# Editing a Minibinder Against a YlxR Domain-Containing Protein

The target was a YlxR domain-containing protein from Halarsenatibacteraceae.

Target sequence: MSASPLEECAGCGDLRDEIELMRVVNNKGEVKVDPGSDLPGRGIYLCPQVKCLDLACEKNALKQELKVEITDELYESLVEEIKHG

Starting binder sequence: GLREALRLLPPRARRMVEDILQRFLAGEVPAEWALYVGNKIVFRALKSPARQRRVKAAIRRFIERNQ

Modelled complex:
């Protein structure tokens, strides 16, 4: 048996199979969603729900882990990714 | 239909999509979560963008019909 990798949602803290989470990575200074989990850089995982994005923002998890400021543009792009994949 | 589209996926990926759709039907995950996860599985399982679009469209249609 090969266990699926578990990752922690930076918003709610739940441990989930990595396939069920949205990975957000700072790749060479650009924040991207990484559905293949293959881009180099600092990354976090979020449940694909706006509430978990909001919790992560409240905790400053994106700033702390990705070393980026949360602009309105970045936030809206992540909301769109959650809604539209 | 959905069954035909899912045959484009390797067996492991097909089972994973079926599982998330069953959890959606059971009310265990919301539609957008099931769609996001389904799309991610398809992205990883197939190399052809055309096949990806076909399977993603079938999943989306299934979820929309069952909301």
């Amino acid at each position: 048996m090969s266990a699926s990798p578990l990752e922690e949602c930076a918003g709610c803290g739940d441990l989930r199979d990595e396939i069920e989470l949205m990975r957000v990575v700072n790749n060479k200074g650009e924040v991207k969603v990484d559905p293949g989990s293959d881009l180099p850089g600092r990354g976090i995982y979020l449940c694909p729900q706006v509430k978990c994005l909001d919790l992560a923002c409240e905790k400053n998890a994106l700033k702390q882990e990705l070393k980026v400021e949360i602009t309105d543009e970045l936030y809206e792009s992540l909301v769109e990714e959650i809604k539209h994949g | 239909g959905l069954r035909e589209a899912l045959r484009l996926l390797p067996p492991r990926a097909r089972r994973m999509v079926e599982d998330i759709l069953q959890r959606f039907l059971a009310g265990e995950v919301p539609a957008e979560w099931a769609l996001y996860v389904g799309n991610k599985i398809v992205f990883r399982a197939l190399k052809s963008p055309a096949r990806q679009r076909r399977v993603k469209a079938a999943i989306r249609r299934f979820i929309e019909r069952n909301q």

Every structure and binding effect described here was predicted by computation rather than measured.

## The third helix and the target's loops

The first variant carried the edit Lys40Met, in the binder's third helix. Lys40 formed a salt bridge with target Glu18, hydrogen-bonded to the backbone of Glu18 and Leu21, and lay against Ile19 and Pro35. With this edit, the modelled complex appeared far less stable than that of the starting design. The variant could not be placed reliably on the target, so its contacts were unknown. Methionine is about as long as lysine but has no charged amino group, which suggested that the polar tip mattered.

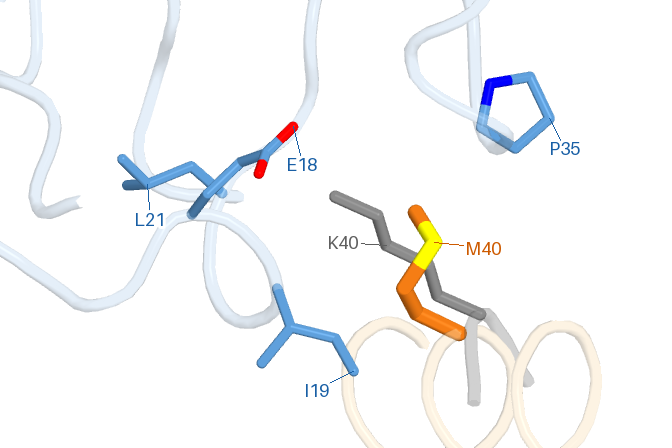
Binder edit Lys40Met, with the old side chain in gray, the new one in orange, and target Glu18, Ile19, Leu21 and Pro35 in blue. Here and below, any dashes link polar atoms that lie close in one sampled model; the description keeps to bonds found in a majority of the models.

Arg44Lys changed the binder one helical turn further along. Arg44 paired with target Glu18, hydrogen-bonded to Ser37 and the Pro35 backbone, and touched Ile19 and Gly36. When the edit was introduced, looser binding was predicted. No dependable binding geometry emerged. Lysine kept the positive charge, so the loss probably reflected arginine's longer reach and its ability to donate hydrogen bonds in several directions.

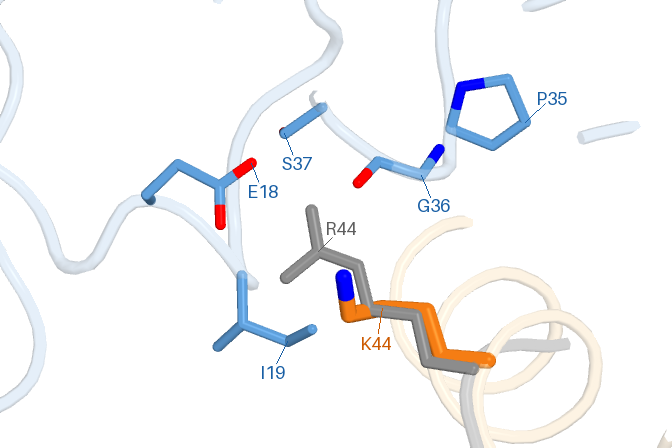
Binder edit Arg44Lys beside target Glu18, Ile19, Pro35, Gly36 and Ser37.

The next variant combined Tyr36Lys with Lys40Thr. Binder Tyr36 rested against target Met22, Pro48 and Gly85, while binder Lys40 held the target loop around Glu18. The pair was predicted to be strongly affinity-lowering, and the binder's position became uncertain. Removing an aromatic surface and shortening a charged side chain could each have done harm, but their shares could not be separated.

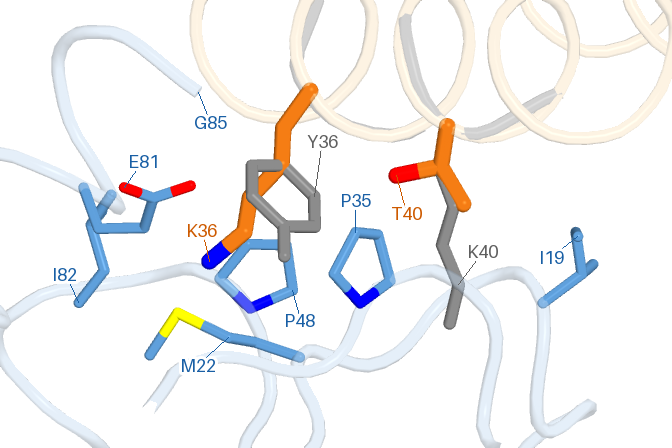
Binder edits Tyr36Lys and Lys40Thr, laid onto the earlier design's pose, with target residues including Ile19, Met22, Pro35 and Pro48.

Phe43Ile replaced a binder ring that lay on target Pro35 and Gly36. Binding was expected to be weaker than for the starting design, which remained the best design so far. The model gave no trustworthy arrangement of the complex. A flat ring may have covered this proline and glycine stretch better than a shorter, branched side chain could.

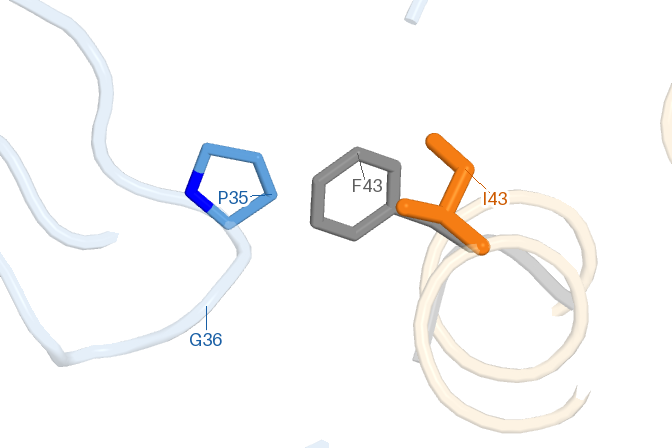
Binder edit Phe43Ile next to target Pro35 and Gly36.

## Around target Arg16, Glu20, Gln49 and Lys83

Trp33Phe altered the early part of the binder's third helix, where Trp33 touched target Arg16, Cys47, Pro48 and Gln49. Carrying this edit, the modelled complex appeared far more stable, and the variant became the best design so far. Phe33 kept target Arg16, Pro48 and Gln49 as neighbours and exchanged Cys47 for Glu20. Binder Pro30 and Glu32 now reached target Gln49, although binder Arg23 came near the like charge of target Arg16. The smaller ring probably let this end of the helix settle more closely.

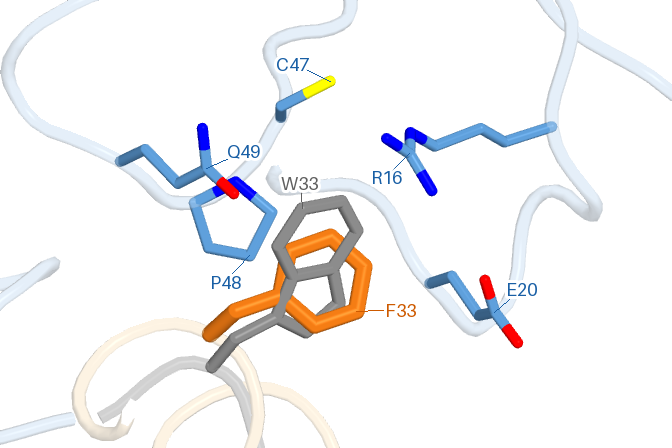
Binder edit Trp33Phe among target Arg16, Glu20, Cys47, Pro48 and Gln49.

On that background, Arg23Lys changed the binder's second helix. Arg23 formed a salt bridge with target Glu20 while sitting near target Arg16. Introducing lysine left predicted binding about steady, and the edit was not kept. Lys23 preserved the salt bridge without the close approach to Arg16, and binder Phe33 gained contact with target Cys47. Either positive side chain seemed adequate here.

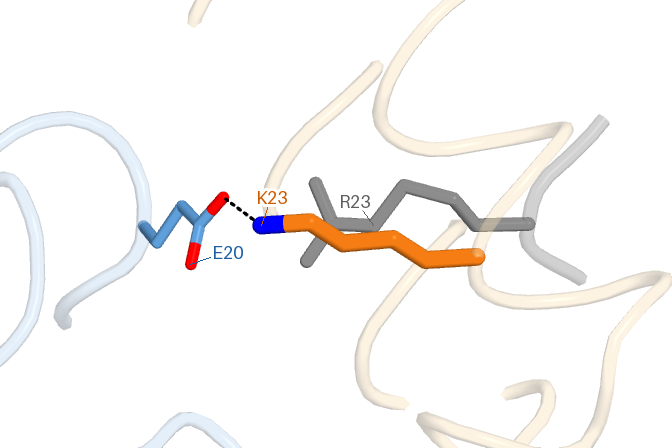
Binder edit Arg23Lys opposite target Glu20.

Glu4Arg and Leu35Asn were made together. Glu4, in the binder's first helix, had no persistent contact with the target, and Leu35, in the third, only grazed target Lys83. The variant was predicted to be affinity-enhancing, so both edits joined Trp33Phe in the best design so far. Arg4 likewise found no lasting partner, Asn35 still only grazed Lys83, and binder Arg60 lost a hydrogen bond to the backbone of target His84. These contacts did not explain the gain, and neither edit could be credited alone.

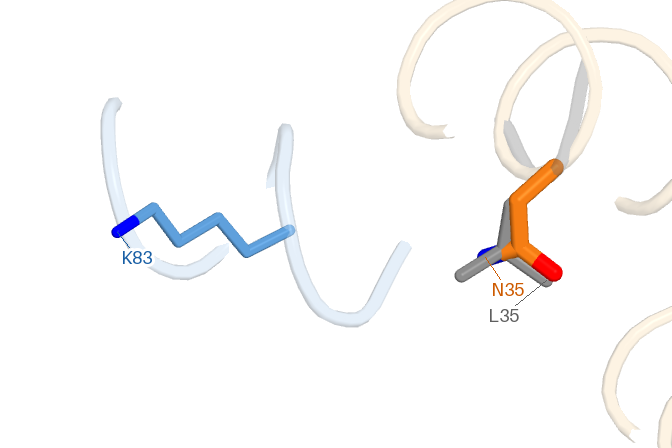
Binder edit Leu35Asn near target Lys83.

Phe33Glu put a carboxylate where the binder's ring had met target Arg16, Glu20, Pro48 and Gln49. Binding was expected to be far weaker than for the best design so far. Glu33 did form a salt bridge with Arg16, hydrogen-bond to Gln49 and touch Pro48, but binder Glu32 no longer leaned on Gln49. The new polar contacts apparently could not replace the ring's packing, and the nearby negative charge of target Glu20 may have added a penalty.

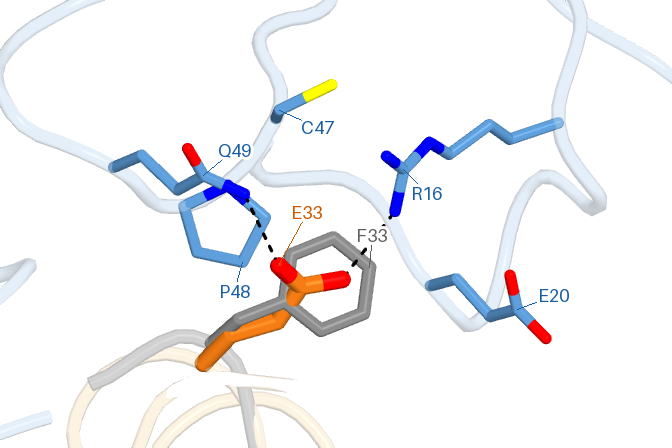
Binder edit Phe33Glu with target Arg16, Glu20, Cys47, Pro48 and Gln49.

Phe33Leu and Ile41Val trimmed two hydrophobic binder residues, the same ring and an isoleucine resting on target Ile19. With both edits, the computed complex appeared much less stable. Val41 still reached Ile19, and binder Phe43 gained contact with target Gly36, but Leu33 only brushed target Arg16, and binder Pro30 and Glu32 came away from target Gln49. The lost contacts pointed toward position 33, although this variant could not isolate it.

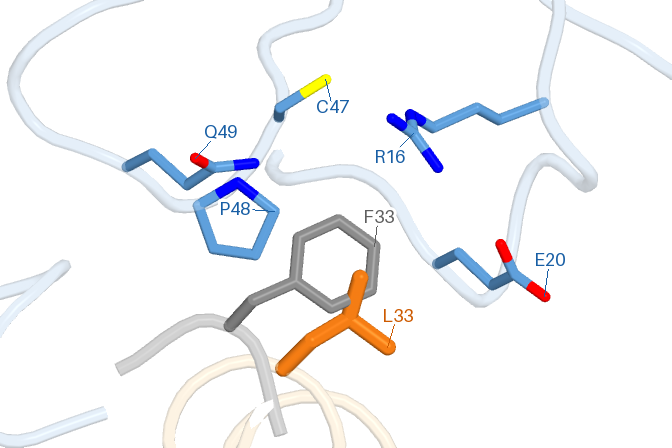
Binder edit Phe33Leu, from the paired variant, with target Arg16, Glu20, Cys47, Pro48 and Gln49.

## The acidic loop around target Ile19

Val37Ile added a single carbon to a binder side chain that sat against target Glu20. Once it was introduced, much looser binding was predicted. Ile37 still touched Glu20, and binder Arg60 regained its hydrogen bond to target His84, but binder Phe33 lost contact with Glu20 and binder Ile41 with target Ile19. The extra bulk seemed to act as a wedge, holding its neighbours off the loop.

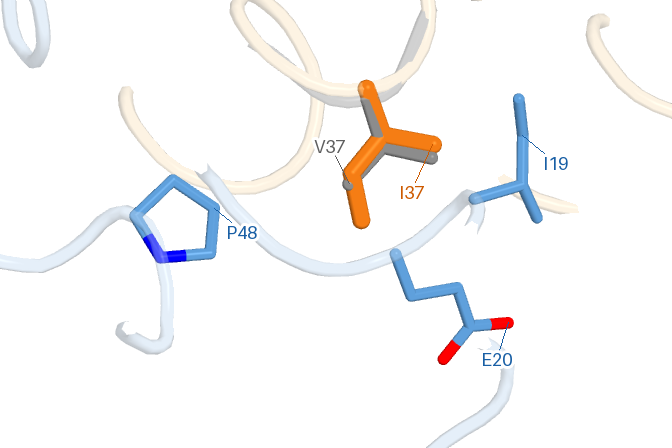
Binder edit Val37Ile beside target Ile19, Glu20 and Pro48.

Arg23Phe placed a neutral ring at the binder position that paired with target Glu20 and lay near target Arg16. The variant was predicted to be sharply affinity-lowering. Phe23 made no lasting contact with the target. Since lysine had been tolerated, the salt bridge was probably worth more than any relief from repulsion by Arg16.

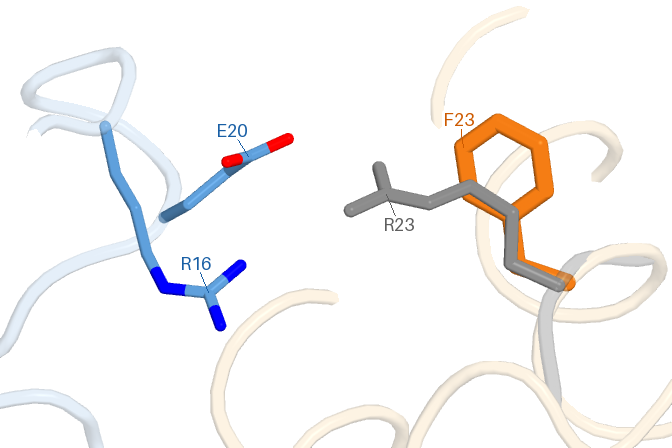
Binder edit Arg23Phe near target Arg16 and Glu20.

Lys40Glu reversed the charge of the binder residue that engaged the side chain of target Glu18 and the backbone of Glu18 and Leu21. Binding was expected to be far weaker than for the best design so far, and no reliable placement was found. Glutamate would likely repel this acidic loop and, like methionine, could not donate hydrogen bonds to its backbone.

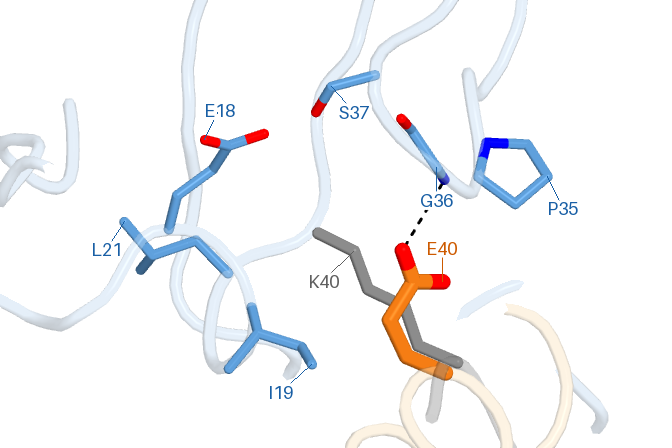
Binder edit Lys40Glu with target Glu18, Ile19, Leu21, Pro35, Gly36 and Ser37.

## From target Gln49 across to Ser37

Ala26Gly was combined with Phe33Trp, which restored the binder's original ring. Ala26, in the second helix, had no regular target partner, whereas Phe33 touched target Arg16, Glu20, Pro48 and Gln49. Carrying both edits, the modelled complex appeared far less stable. Trp33 returned to target Cys47 in place of Glu20, and binder Pro30 and Glu32 lost their packing against Gln49. This mirrored the earlier Trp33Phe result, although Gly26, which also lacked a partner, might have weakened its helix as well.

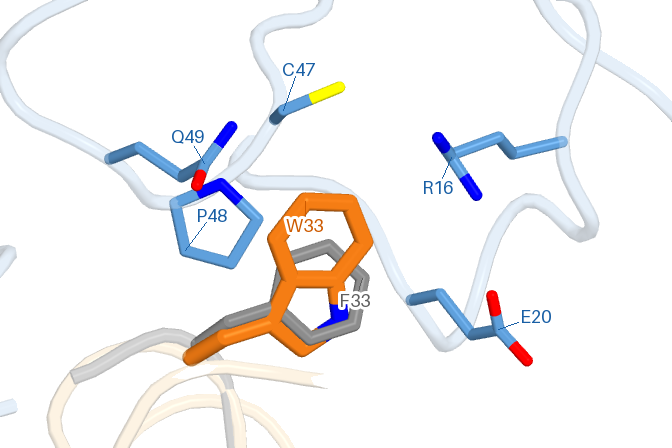
Binder edit Phe33Trp among target Arg16, Glu20, Cys47, Pro48 and Gln49.

Glu32Ala shortened a binder residue that lay against target Gln49 and Ile82 and hydrogen-bonded to the Val50 backbone. Introducing it loosened predicted binding. Ala32 only skimmed Ile82, and binder Pro30 lost touch with Gln49. The glutamate probably tethered this end of the helix, using a reach and a hydrogen-bond acceptor that alanine lacked.

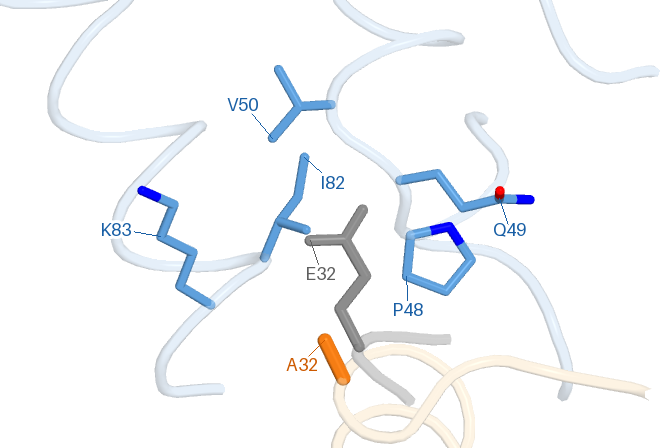
Binder edit Glu32Ala with target Pro48, Gln49, Val50, Ile82 and Lys83.

Arg12Ser and Phe33Ile came as a pair. Binder Arg12 had no consistent target contact, while Phe33 spanned target Arg16, Glu20, Pro48 and Gln49. The variant was computed to be strongly affinity-lowering. Ser12 gained no partner, and Ile33 kept only Pro48 and Gln49. Binder Pro30 left Gln49, and binder Glu32 lost its hydrogen bond to target Val50. A branched side chain seemed a poor substitute for the ring, though an effect of Arg12Ser could not be excluded.

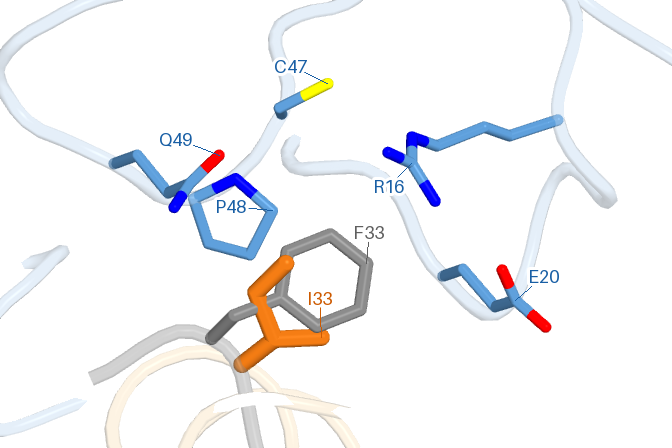
Binder edit Phe33Ile beside target Arg16, Glu20, Cys47, Pro48 and Gln49.

Tyr36Trp was tried with Arg44Lys. Binder Tyr36 touched target Met22, Pro48, Glu81 and Gly85, and binder Arg44 linked target Glu18 and Ile19 to the loop from Pro35 to Ser37. Binding was expected to be weaker than for the best design so far. Trp36 added contacts with target Leu21 and Ile82 and hydrogen-bonded to Glu81, but Lys44 retained only Ile19, and binder Lys40 lost target Pro35. Arg44Lys alone had been unfavorable earlier and may have accounted for the decline, leaving the value of Trp36 unresolved.

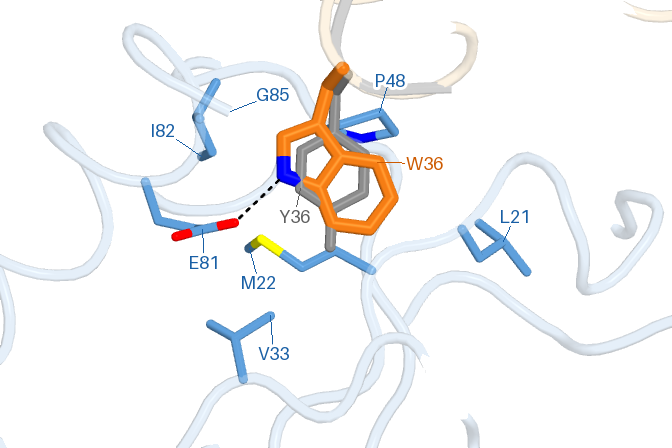
Binder edit Tyr36Trp with target residues including Leu21, Met22, Pro48, Glu81 and Ile82.

Phe33Tyr added a hydroxyl to the binder ring lying among target Arg16, Glu20, Pro48 and Gln49. With it, the modelled complex appeared about as stable as that of the best design so far, and Phe33 was retained. Tyr33 no longer rested on Arg16 but kept the other neighbours and hydrogen-bonded to Glu20, while binder Arg60 again bonded to the backbone of target His84. The shared six-membered ring seemed to be what mattered.

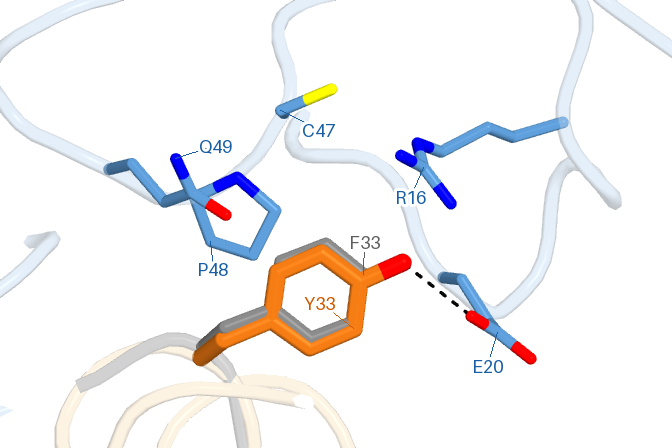
Binder edit Phe33Tyr among target Arg16, Glu20, Cys47, Pro48 and Gln49.

Arg44Thr put a short, neutral side chain where the binder had made polar contacts with target Glu18, Pro35 and Ser37. The edit was predicted to lower affinity greatly. Thr44 scarcely reached target Ile19 and Pro35, and binder Lys40 lost its own salt bridge with Glu18. Arginine therefore appeared both to span the two target loops and to support its neighbour's pairing.

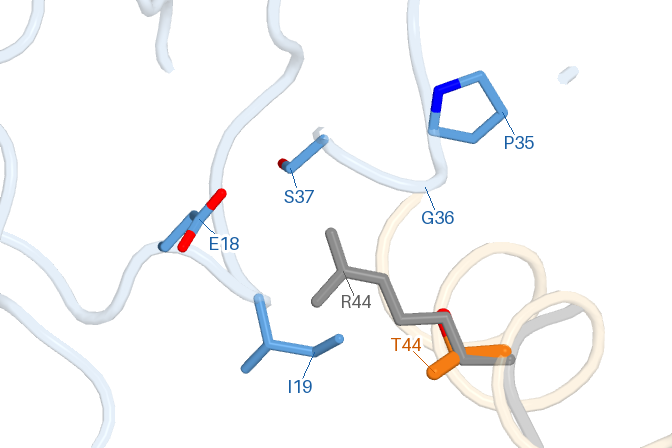
Binder edit Arg44Thr beside target Glu18, Ile19, Pro35, Gly36 and Ser37.

Phe33Leu was then made alone, replacing the binder ring that contacted target Arg16, Glu20, Pro48 and Gln49. Binding was expected to be far weaker than for the best design so far. Leu33 touched only Pro48, and binder Pro30 and Glu32 lost their packing against Gln49. This edit thus sufficed for a large predicted loss without Ile41Val, probably because leucine lacked the ring's broad, flat face.

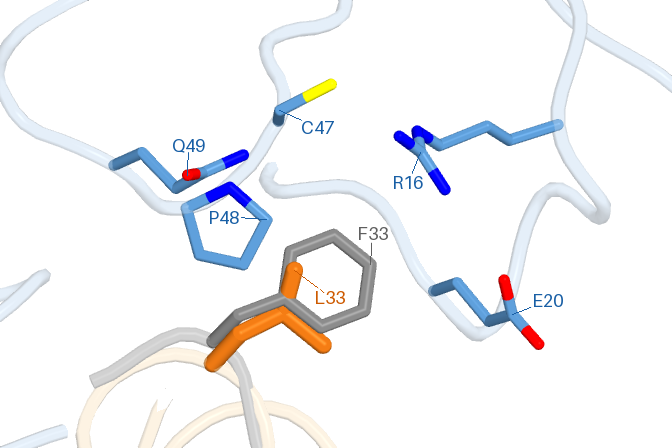
Binder edit Phe33Leu with target Arg16, Glu20, Cys47, Pro48 and Gln49.

## The whole interface

The best design overall carried Glu4Arg, Trp33Phe and Leu35Asn. It was predicted to bind far better than the starting design, and its interface was modelled with confidence.

Final binder sequence: GLRRALRLLPPRARRMVEDILQRFLAGEVPAEFANYVGNKIVFRALKSPARQRRVKAAIRRFIERNQ

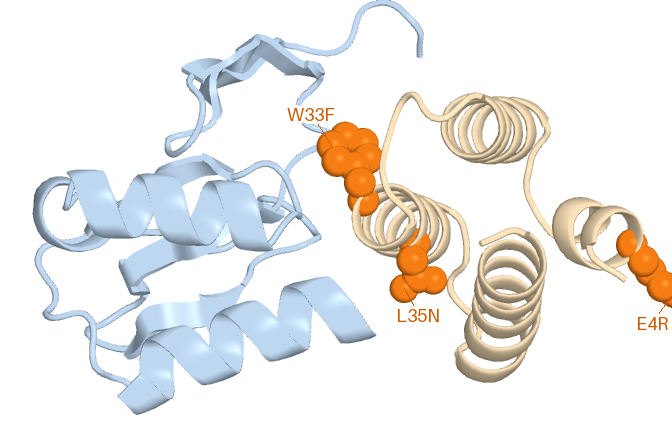
The final complex, with the target in pale blue, the binder in pale orange and the side chains that differ from the start as orange spheres.

The predictions favored a binder that met the target's acidic loop with positive side chains: lysine at position 40 for target Glu18 and the nearby backbone, arginine at 44 to reach from Glu18 to target Ser37, and arginine or lysine at 23 for target Glu20. They also favored a single aromatic ring at binder position 33, either phenylalanine or tyrosine, along with glutamate at 32 for the backbone of target Val50, a compact valine at 37, and phenylalanine at 43 against target Pro35. Binder Tyr36 and Ile41 supplied further packing, although neither was edited alone.

The predictions disfavored removing the positive charge at binder positions 23, 40 or 44, shortening Arg44 or Glu32, and putting isoleucine at 37 or 43. At position 33, tryptophan, aliphatic side chains and glutamate were the choices to avoid, even when a new salt bridge formed.